# Reading a nanobody interface on a YqcC-like domain

The surface this nanobody covers is a patchwork of helices and loops, with hydrophobic side chains lying beside polar groups and exposed backbone. It belongs to a YqcC-like domain-containing protein from Paraglaciecola.

Target: MIMTRSHKEVEILILKLEQSLREAMLWSSFAPSVEALQSKLPFALDTMLFEQWLQFVFIPKMTEIVNTQGILPQNMHLLPMAEQCFGAADNQSAHMQVIKQIDLIFAIS

Starting nanobody: QVQLQESGGGLVQPGGSLRLSCAASGSTSNIALMGWYRQDPGKGRELVALIDILGRTNYAGSVKGRFTISRDNAKNTVYLEMSSLKPEDTAVYYCNAIVPLGPLESDEFWGQGTQVTVSS

Here is the predicted structure of the unmutated complex.
């Protein structure tokens, strides 16, 4: 069966992502500044860590799409960024596995 | 939008060195991340090295200390300097680029690959 992305499946993956980041001690108690959130570079590379981008940009935007039944993104390639930024982390870690699952469900091309 | 062309592969003896090049063309101003992957026949592609738009790098454990990734912004080219080569480094090496399309979306581009063979 071809796995189709749905708002429900995305919701499940977002929750798993948060849980895995918390378990890895990568979930921050403090939000980035308003200036940091206004970064113009991809993934806010110049102003925050990748896990902060996941927590404060990616998850909130995806949650809004789920809650409003909005149009889901067509393509995502988060795993290479995660490999770049978490480099010392094992590919077997829970957060890396969830990121891979997110890429798979959103990779159409 | 982005086309990647690898070059520099070849046959080299164990302990030898090679330099791979990946020239990017097309809409290159938005490339967030470039990297090198390698593939043995019958296996999936293995990450080798990554470099982002700020020049920050990361390496697979198996190549750390032996390989160096770098970029030349004037030529839109990324390099992989490989030294102390081992037979297990034998693979087709692929260049990869991640190009954001918006706040959440991105595209992935691959080159056609270049063969590296390490053999006595």
């Amino acid at each position: 069966m071809i796995m189709t992305r749905s708002h429900k499946e995305v919701e499940i993956l977002i929750l798993k992502l948060e849980q895995s980041l918390r378990e890895a001690m990568l979930w921050s108690s403090f939000a980035p500044s308003v200036e940091a959130l206004q970064s113009k570079l991809p993934f806010a590379l110049d102003t925050m860590l990748f896990e902060q981008w996941l927590q404060f940009v990616f998850i909130p935007k995806m949650t809004e799409i789920v809650n409003t039944q909005g149009i889901l993104p067509q393509n995502m390639h988060l795993l290479p960024m995660a490999e770049q930024c978490f480099g010392a982390a094992d590919n077997q870690s829970a957060h890396m596995q969830v990121i891979k699952q997110i890429d798979l469900i959103f990779a159409i091309s | 939008q982005v086309q990647l062309q690898e070059s520099g592969g070849g046959l080299v003896q164990p302990g030898g060195s090679l330099r791979l090049s990946c020239a990017a063309s097309g809409s290159t101003s938005n490339i967030a991340l470039m990297g090198w992957y390698r593939q043995d026949p019958g296996k999936g592609r293995e990450l080798v090295a990554l470099i982002d738009i700020l020049g920050r790098t990361n390496y697979a454990g198996s190549v750390k200390g032996r390989f160096t990734i770098s970029r030349d912004n004037a030529k839109n080219t990324v390099y992989l300097e490989m030294s102390s080569l081992k037979p297990e480094d034998t693979a087709v090496y692929y260049c990869n680029a991640i190009v954001p399309l918006g706040p959440l979306e991105s595209d992935e581009f691959w080159g056609q690959g270049t063969q590296v063979t390490v053999s006595s």

At the start, the binder's CDR1 and CDR2 loops lie between the target's Leu41–Asp46 loop and the helix carrying Pro80 to Gln84. CDR3 reaches the target's Phe58, Lys61 and Met62 on another helix, and follows its Pro73–His77 loop.

All structures here are computed, and every change in binding is a model's estimate rather than a measurement. Numbering runs sequentially along each chain, with no antibody scheme. Mutations are always in the binder, and the residues they touch are the target's. Each mutant is made from and compared with the template, the best design so far.

## L104W and S106T

In CDR3, Leu104 rests against the target's Phe58, Lys61, Met62 and Pro73, while Ser106 hydrogen-bonds to Asn75 and His77. The mutant should bind less avidly than the template, which stays.

Trp104 gains Val57 but leaves Phe58 and Pro73, and Thr106 loses the bond from its backbone to His77. Either the large ring or the added branch may fit poorly.

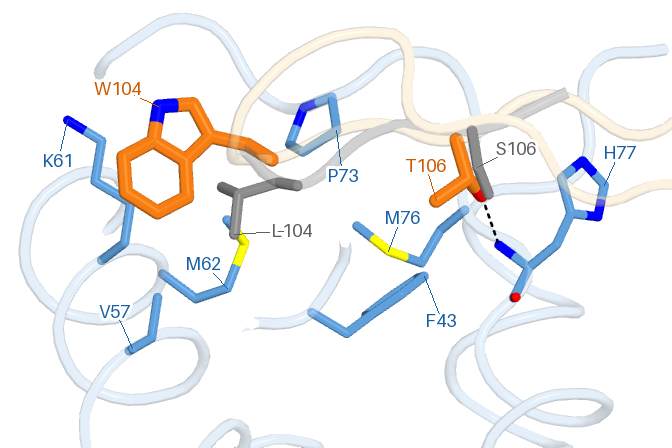
L104W and S106T near the target's Lys61, Met62 and His77, with old side chains gray, new ones orange and target residues blue. Dashes in these pictures mark polar contacts in a single prediction; the text counts only contacts that most of the models share.

## N58S and P100Q

Asn58 in CDR2 hydrogen-bonds to the backbone of the target's Gln84, and Pro100 in CDR3 touches Pro42. The predicted call is enhanced binding, so this mutant becomes the template.

Ser58 still bonds to Gln84. Gln100 contacts Pro42 and Phe43 and hydrogen-bonds to the Phe43 backbone, which proline has no donor for. That bond is a plausible gain, though the mutations are not separated and some contacts disappear, including the binder's Asp107 bond to Asn75.

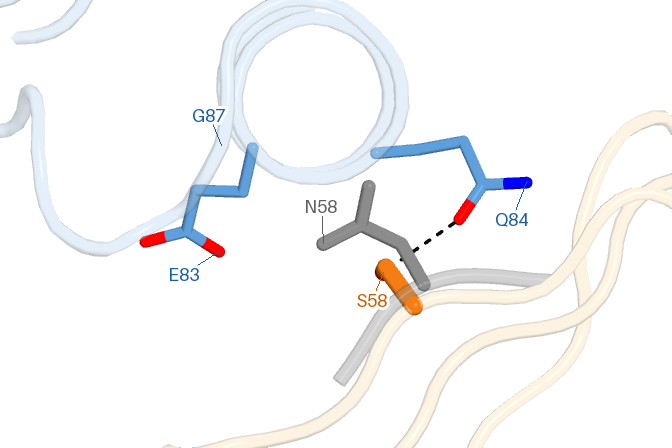
N58S beside the target's Glu83, Gln84 and Gly87.

## L101I and E108R

Both positions are in CDR3, where Leu101 has no steady target contact and Glu108 leans on His77. In this variant, the interaction is predicted to strengthen, and both mutations carry forward.

Ile101 also lacks a steady partner, Arg108 still meets His77, and the binder's Asp107 regains its bond to Asn75. The charge reversal might help, but the contacts explain little.

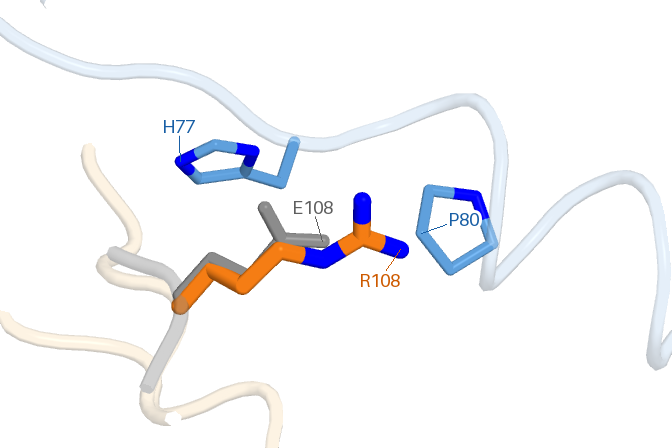
E108R beside the target's His77 and Pro80.

## R56G and Q100L

Arg56 in CDR2 bonds through its backbone to the target's Gln84, and Gln100 holds Pro42 and Phe43. The mutant should bind less avidly than the template and is set aside.

Gly56 keeps the backbone bond. Leu100 still covers Pro42 and Phe43, but its hydrocarbon side chain cannot bond to the Phe43 backbone, making it the likelier cause.

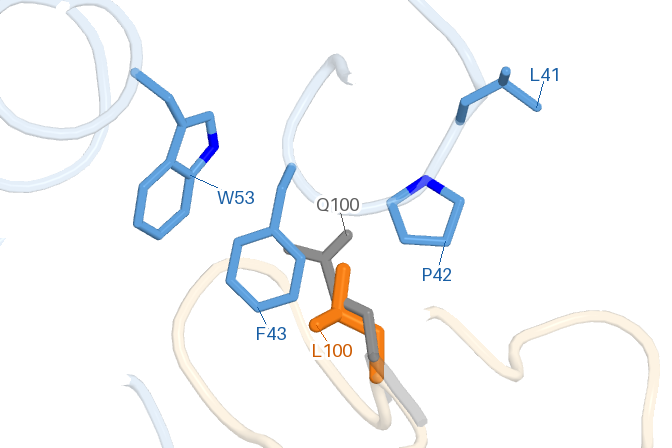
Q100L beside the target's Pro42 and Phe43.

## D52S, R56G and L104P

Asp52 in CDR2 now only grazes the target's Leu45 and Gln84, Arg56 bonds to Gln84, and Leu104 touches Phe58, Lys61, Met62 and Pro73. The prediction is enhanced binding, and all three mutations enter the template.

Ser52 brushes Gln84, Gly56 keeps its bond, and Pro104 contacts just Phe58 and Met62. Elsewhere, the binder's Leu50 gains Pro80, Pro103 gains Val57, and Ile98 trades His77 for Phe43. Smaller side chains and a stiffer CDR3 may let the nanobody settle better, though no single mutation can take the credit.

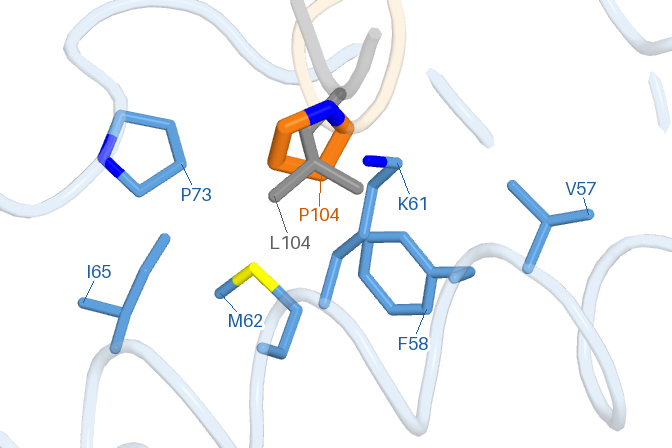
L104P among the target's Phe58, Lys61, Met62 and Pro73.

## Q100P and R108G

Gln100 grips the target's Pro42 and Phe43, while Arg108 lies against His77. The modelled interaction is greatly weakened, and the template stays.

The model cannot place this mutant reliably, so its contacts are unknown. Proline cannot donate glutamine's hydrogen bond and glycine has no side chain to offer His77, so both could contribute.

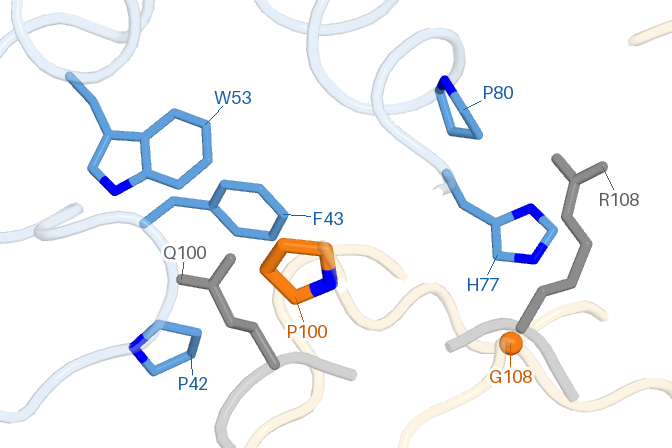
Q100P and R108G laid onto the template's pose, near the target's Pro42, Phe43 and His77.

## L54I and D107E

Leu54 in CDR2 touches the target's Leu45, and Asp107 in CDR3 hydrogen-bonds to Asn75. The mutant should bind about as well as the template, which is retained.

Ile54 keeps Leu45, and Glu107 still touches Asn75 without the hydrogen bond. The binder's Pro104 picks up Pro73. These conservative swaps seem tolerated, suggesting that the lost bond is dispensable or compensated.

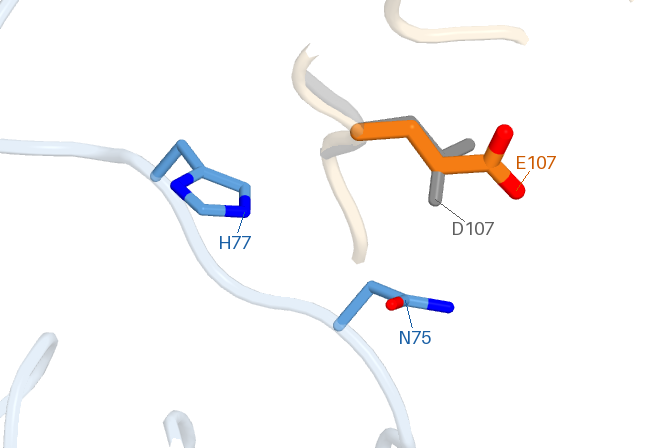
D107E beside the target's Asn75 and His77.

## N30S and Q100R

Asn30 in CDR1 just brushes the target's Pro42, while Gln100 contacts Pro42 and bonds to Phe43. The predicted call is sharply reduced binding, so neither mutation is kept.

No trustworthy arrangement of the complex emerges. Position 100 is the stronger suspect, since a long, charged arginine may not fit where glutamine meets the backbone.

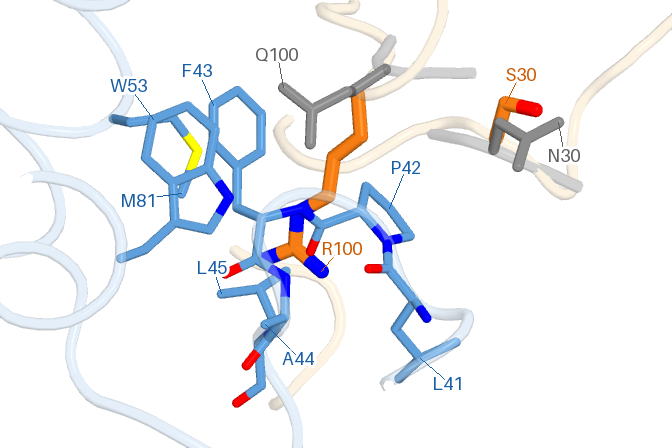
Q100R and N30S laid onto the template's pose, near the target's Pro42, Phe43 and Leu45.

## L54F and R108G

Leu54 rests on the target's Leu45, and Arg108 on His77. In this variant, the interaction is predicted to be much weaker, and the template stands.

Phe54 spreads across Leu41, Leu45 and Asp46, while Gly108 all but loses His77. The binder's Leu50 leaves Pro80, and Ser58 loses its bond to Glu83. R108G has now appeared in two large predicted losses, which implicates it without clearing the aromatic ring.

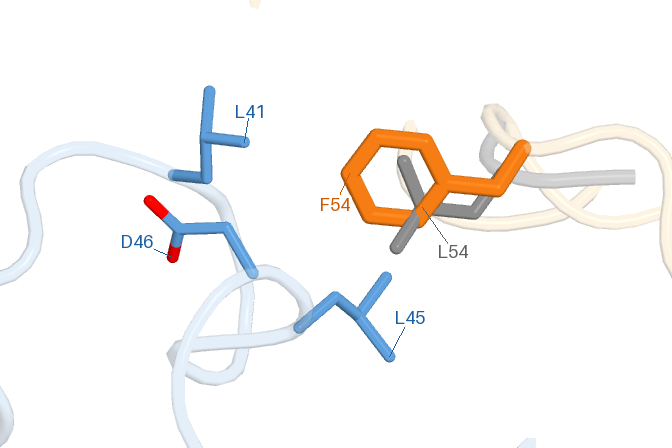
L54F beside the target's Leu41, Leu45 and Asp46.

## G56R, S58N and P104L

These mutations restore starting residues. Gly56 bonds to the target's Gln84, Ser58 to the backbones of Glu83 and Ala88, and Pro104 touches Phe58 and Met62. The mutant should bind less avidly than the template and is dropped.

Arg56 keeps its bond, Asn58 bonds to the Gln84 and Ala88 backbones, and Leu104 recovers Lys61 and Pro73. However, the binder's Leu50, Ile98 and Pro103 lose Pro80, Phe43 and Val57, respectively. Larger residues may gain local contacts at their neighbours' expense.

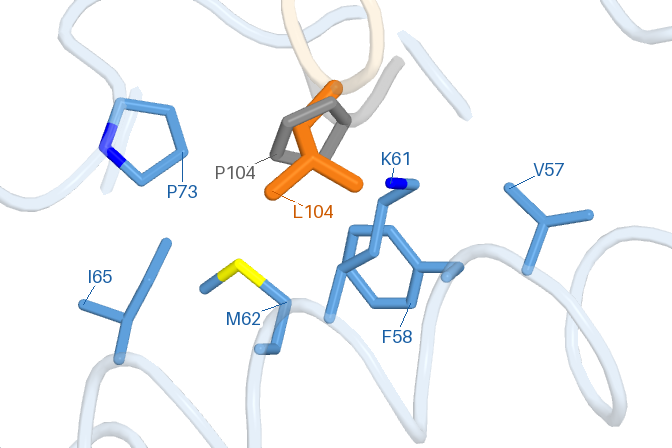
P104L among the target's Phe58, Lys61, Met62 and Pro73.

## L54V, Q100S and S106G

Leu54 touches the target's Leu45, Gln100 holds Pro42 and Phe43, and Ser106 bonds to the backbones of Asn75, Met76 and His77. The prediction is a large drop in binding, leaving the template unchanged.

Val54 keeps Leu45. Ser100 touches Phe43 without bonding, and Gly106 retains only the Asn75 bond. Shortening these side chains probably loosens the hold on both target loops.

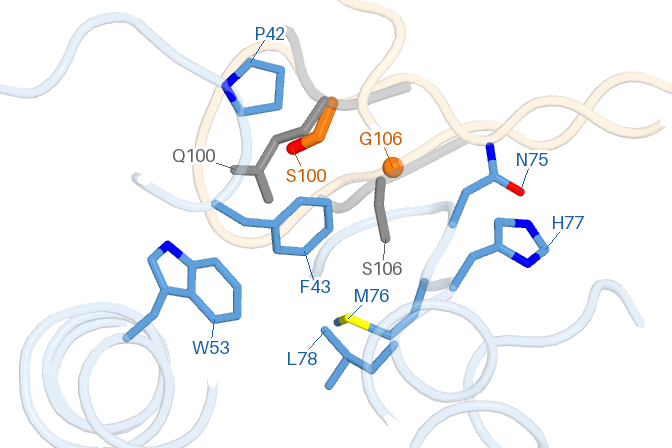
S106G and Q100S near the target's Phe43, Asn75, Met76 and His77.

## L33I and L54Y

Leu33 in CDR1 lies across the target's Pro80, Met81 and Gln84, and Leu54 meets Leu45. The modelled interaction is weakened, so the template stays.

Ile33 loses Pro80, perhaps because its branch sits closer to the backbone. Tyr54 adds Leu41 and Asp46, as phenylalanine does, and again the wider contact comes without a net predicted gain.

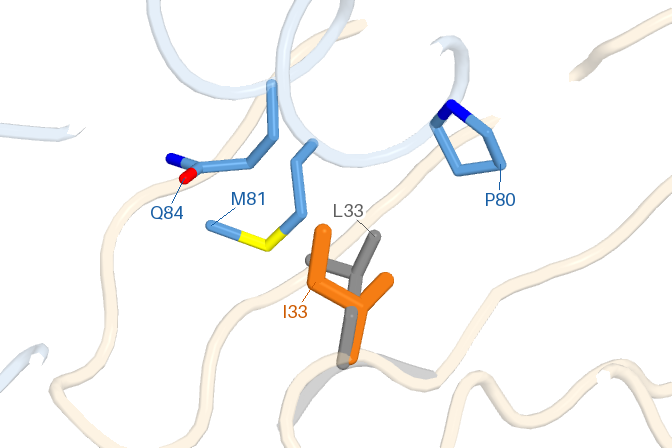
L33I against the target's Pro80, Met81 and Gln84.

## G56S and P104F

Gly56 bonds to the target's Gln84, and Pro104 nestles against Phe58 and Met62. The mutant should bind far less avidly than the template and is discarded.

Ser56 preserves the bond. Phe104 reaches Trp53, Val57, Phe58, Lys61 and Pro73 but leaves Met62, while the binder's Ile98 and Gln100 lose their packing against Phe43. As with tryptophan, a large ring here may unseat CDR3.

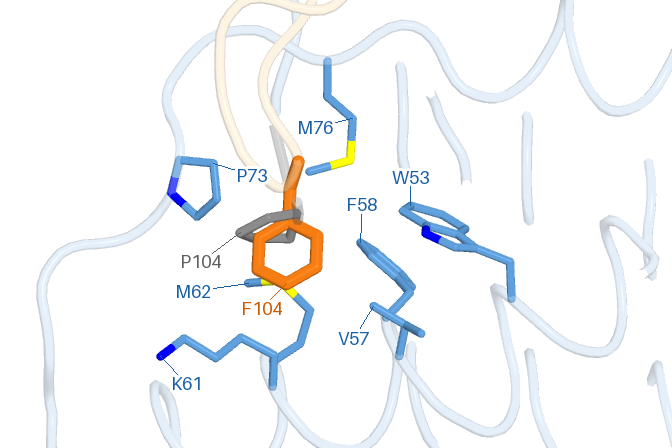
P104F among the target's Trp53, Val57, Phe58 and Lys61.

## G56R, S58N and Q100R

Gly56 bonds to the target's Gln84, Ser58 to Glu83 and Ala88, and Gln100 to Phe43. The predicted call is greatly reduced binding, and none is adopted.

Arg56 keeps its bond, but Asn58 only skims the target, and Arg100 touches Pro42 without Phe43. The same CDR2 pair gave a smaller predicted loss alongside P104L, which again casts suspicion on Arg100.

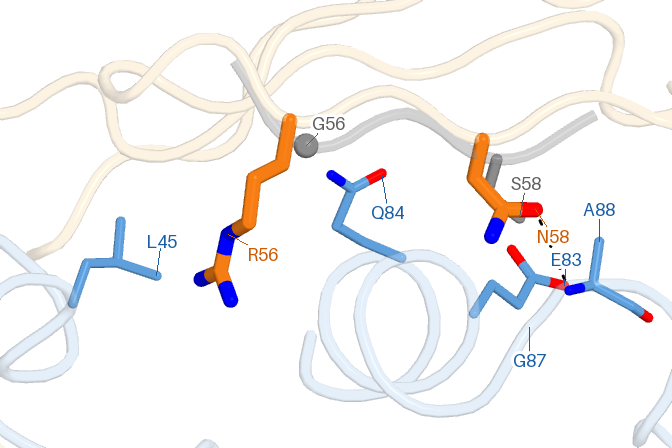
S58N and G56R near the target's Leu45, Glu83, Gln84 and Ala88.

## N30Q and S106R

Asn30 makes glancing contact with the target's Pro42, while Ser106 follows the backbone from Asn75 to His77. In this variant, the interaction is predicted to weaken severely, and the template remains.

The binding geometry is too uncertain to read. Arginine may be too bulky where serine lies close against the target loop, although N30Q could contribute.

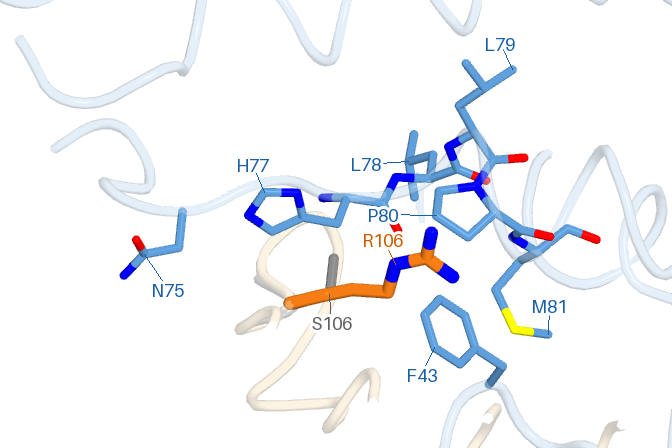
S106R laid onto the template's pose, near the target's Asn75, His77 and Pro80.

## S58L and E105H

Ser58 bonds to the backbones of the target's Glu83 and Ala88. Glu105 in CDR3 touches Pro73 and bonds to the Gln74 backbone. The mutant should bind much less avidly than the template and is not kept.

Again the model finds no dependable placement. Leucine lacks serine's hydroxyl and histidine changes both shape and charge, so either could disrupt backbone recognition.

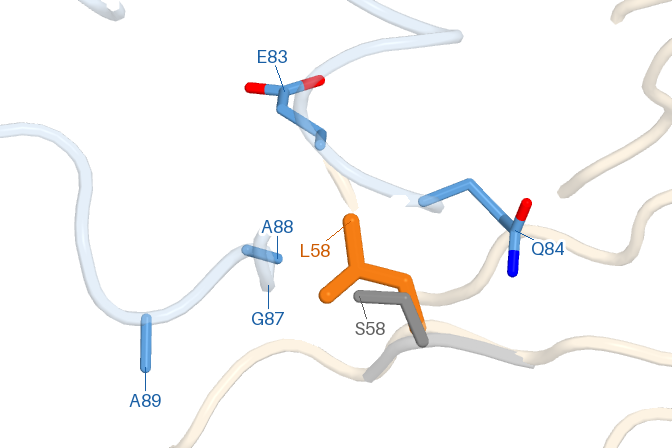
S58L laid onto the template's pose, near the target's Glu83, Gln84 and Ala88.

## N30E and P103I

Asn30 grazes the target's Pro42, and Pro103 in CDR3 sits against Trp53, Val57 and Lys61. The prediction is reduced binding, so the template holds.

Glu30 stays marginal, while Ile103 loses Trp53 and only brushes Val57 and Lys61. The binder's Ser106 also loses its Met76 bond. Proline may supply a loop shape that hydrophobicity alone cannot replace.

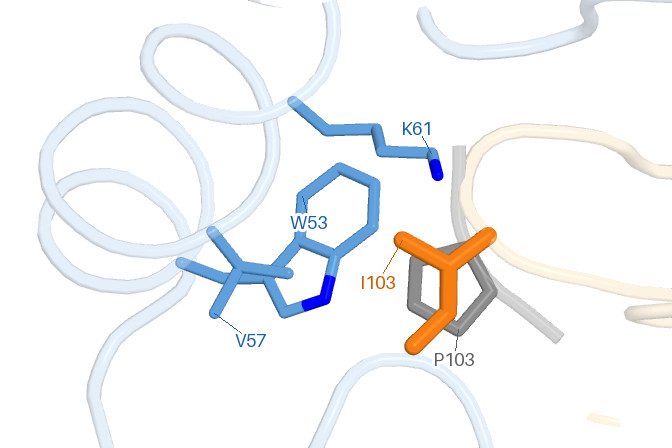
P103I beside the target's Trp53, Val57 and Lys61.

## T57D, P104D and R108K

Thr57 in CDR2 lightly touches the target's Gln84, Pro104 meets Phe58 and Met62, and Arg108 meets His77. The modelled interaction is greatly weakened, and the mutant is dropped.

The nanobody shifts on the target. Asp57 has no steady partner, while Asp104 forms a salt bridge with Lys61 and Lys108 with Glu83. The binder's Ala32 loses Pro42 and Phe43, and Leu33 loses Pro80. The charge pairs apparently cannot repay the lost hydrophobic packing.

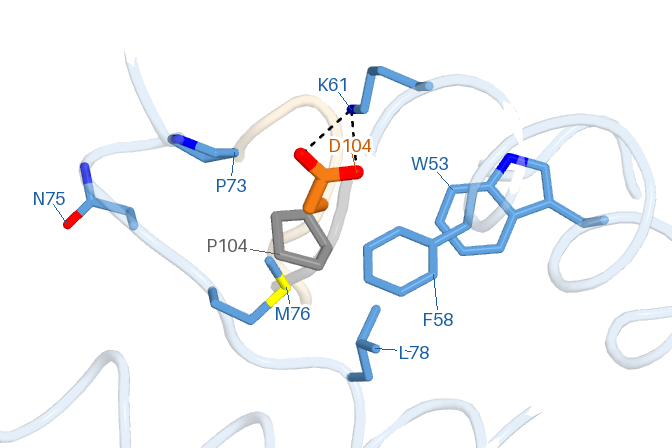
P104D near the target's Phe58, Lys61 and Met76, with the old binder laid onto the new pose.

## L54F, S58D and R108H

Leu54 touches the target's Leu45, Ser58 bonds to Glu83 and Ala88, and Arg108 lies on His77. The mutant should bind far less avidly than the template, which stays.

Phe54 again adds Leu41 and Asp46, and His108 hydrogen-bonds to His77. Asp58 keeps Ala88 but loses Glu83 and Gln84. A carboxylate may be unwelcome near the acidic Glu83, though Phe54 also recurs in large predicted losses.

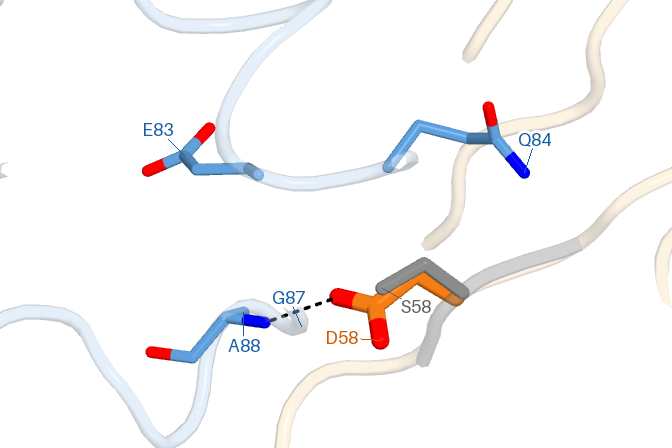
S58D beside the target's Glu83, Gln84, Gly87 and Ala88.

## What this target wants

The best design carries D52S, R56G, N58S, P100Q, L101I, L104P and E108R. It is predicted to bind far better than the start, with a confidently modelled interface.

Final nanobody: QVQLQESGGGLVQPGGSLRLSCAASGSTSNIALMGWYRQDPGKGRELVALISILGGTSYAGSVKGRFTISRDNAKNTVYLEMSSLKPEDTAVYYCNAIVQIGPPESDRFWGQGTQVTVSS

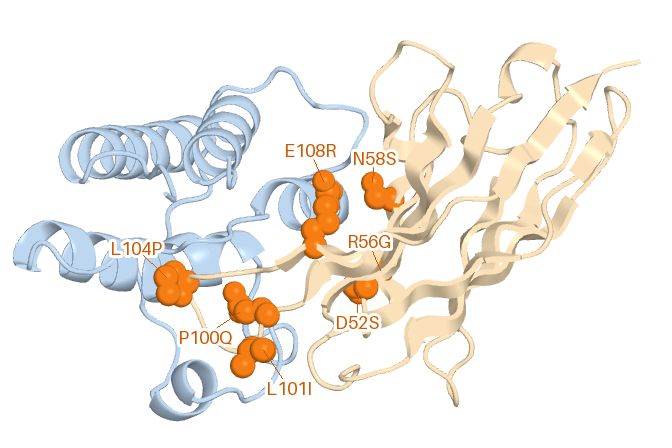
The final complex, with the target pale blue, the binder pale orange and side chains that differ from the start as orange spheres.

Because mutations come in groups, preferences at single positions are inferences. The predictions favor polar side chains sized to meet the target's backbone: the binder's Gln100 at Phe43, Ser58 at Glu83 and Ala88, Glu105 at Gln74, and Ser106 along Asn75 to His77.

They also favor compact hydrophobic packing. The binder's Ala32 and Ile98 cover Phe43, Leu33 and Leu50 cover Pro80 and Gln84, and Pro103 and Pro104 fit the helix from Trp53 to Met62. Binder position 54 suits leucine or isoleucine against Leu45, position 56 needs only its backbone for Gln84, and position 108 fares best with arginine beside His77.

The predictions disfavor aromatic rings at binder positions 54 and 104, bulk or charge at 58 and 106, glycine at 106 or 108, and giving up Gln100. On this surface, extra contacts at one residue seem worth little if they pull its neighbours out of place.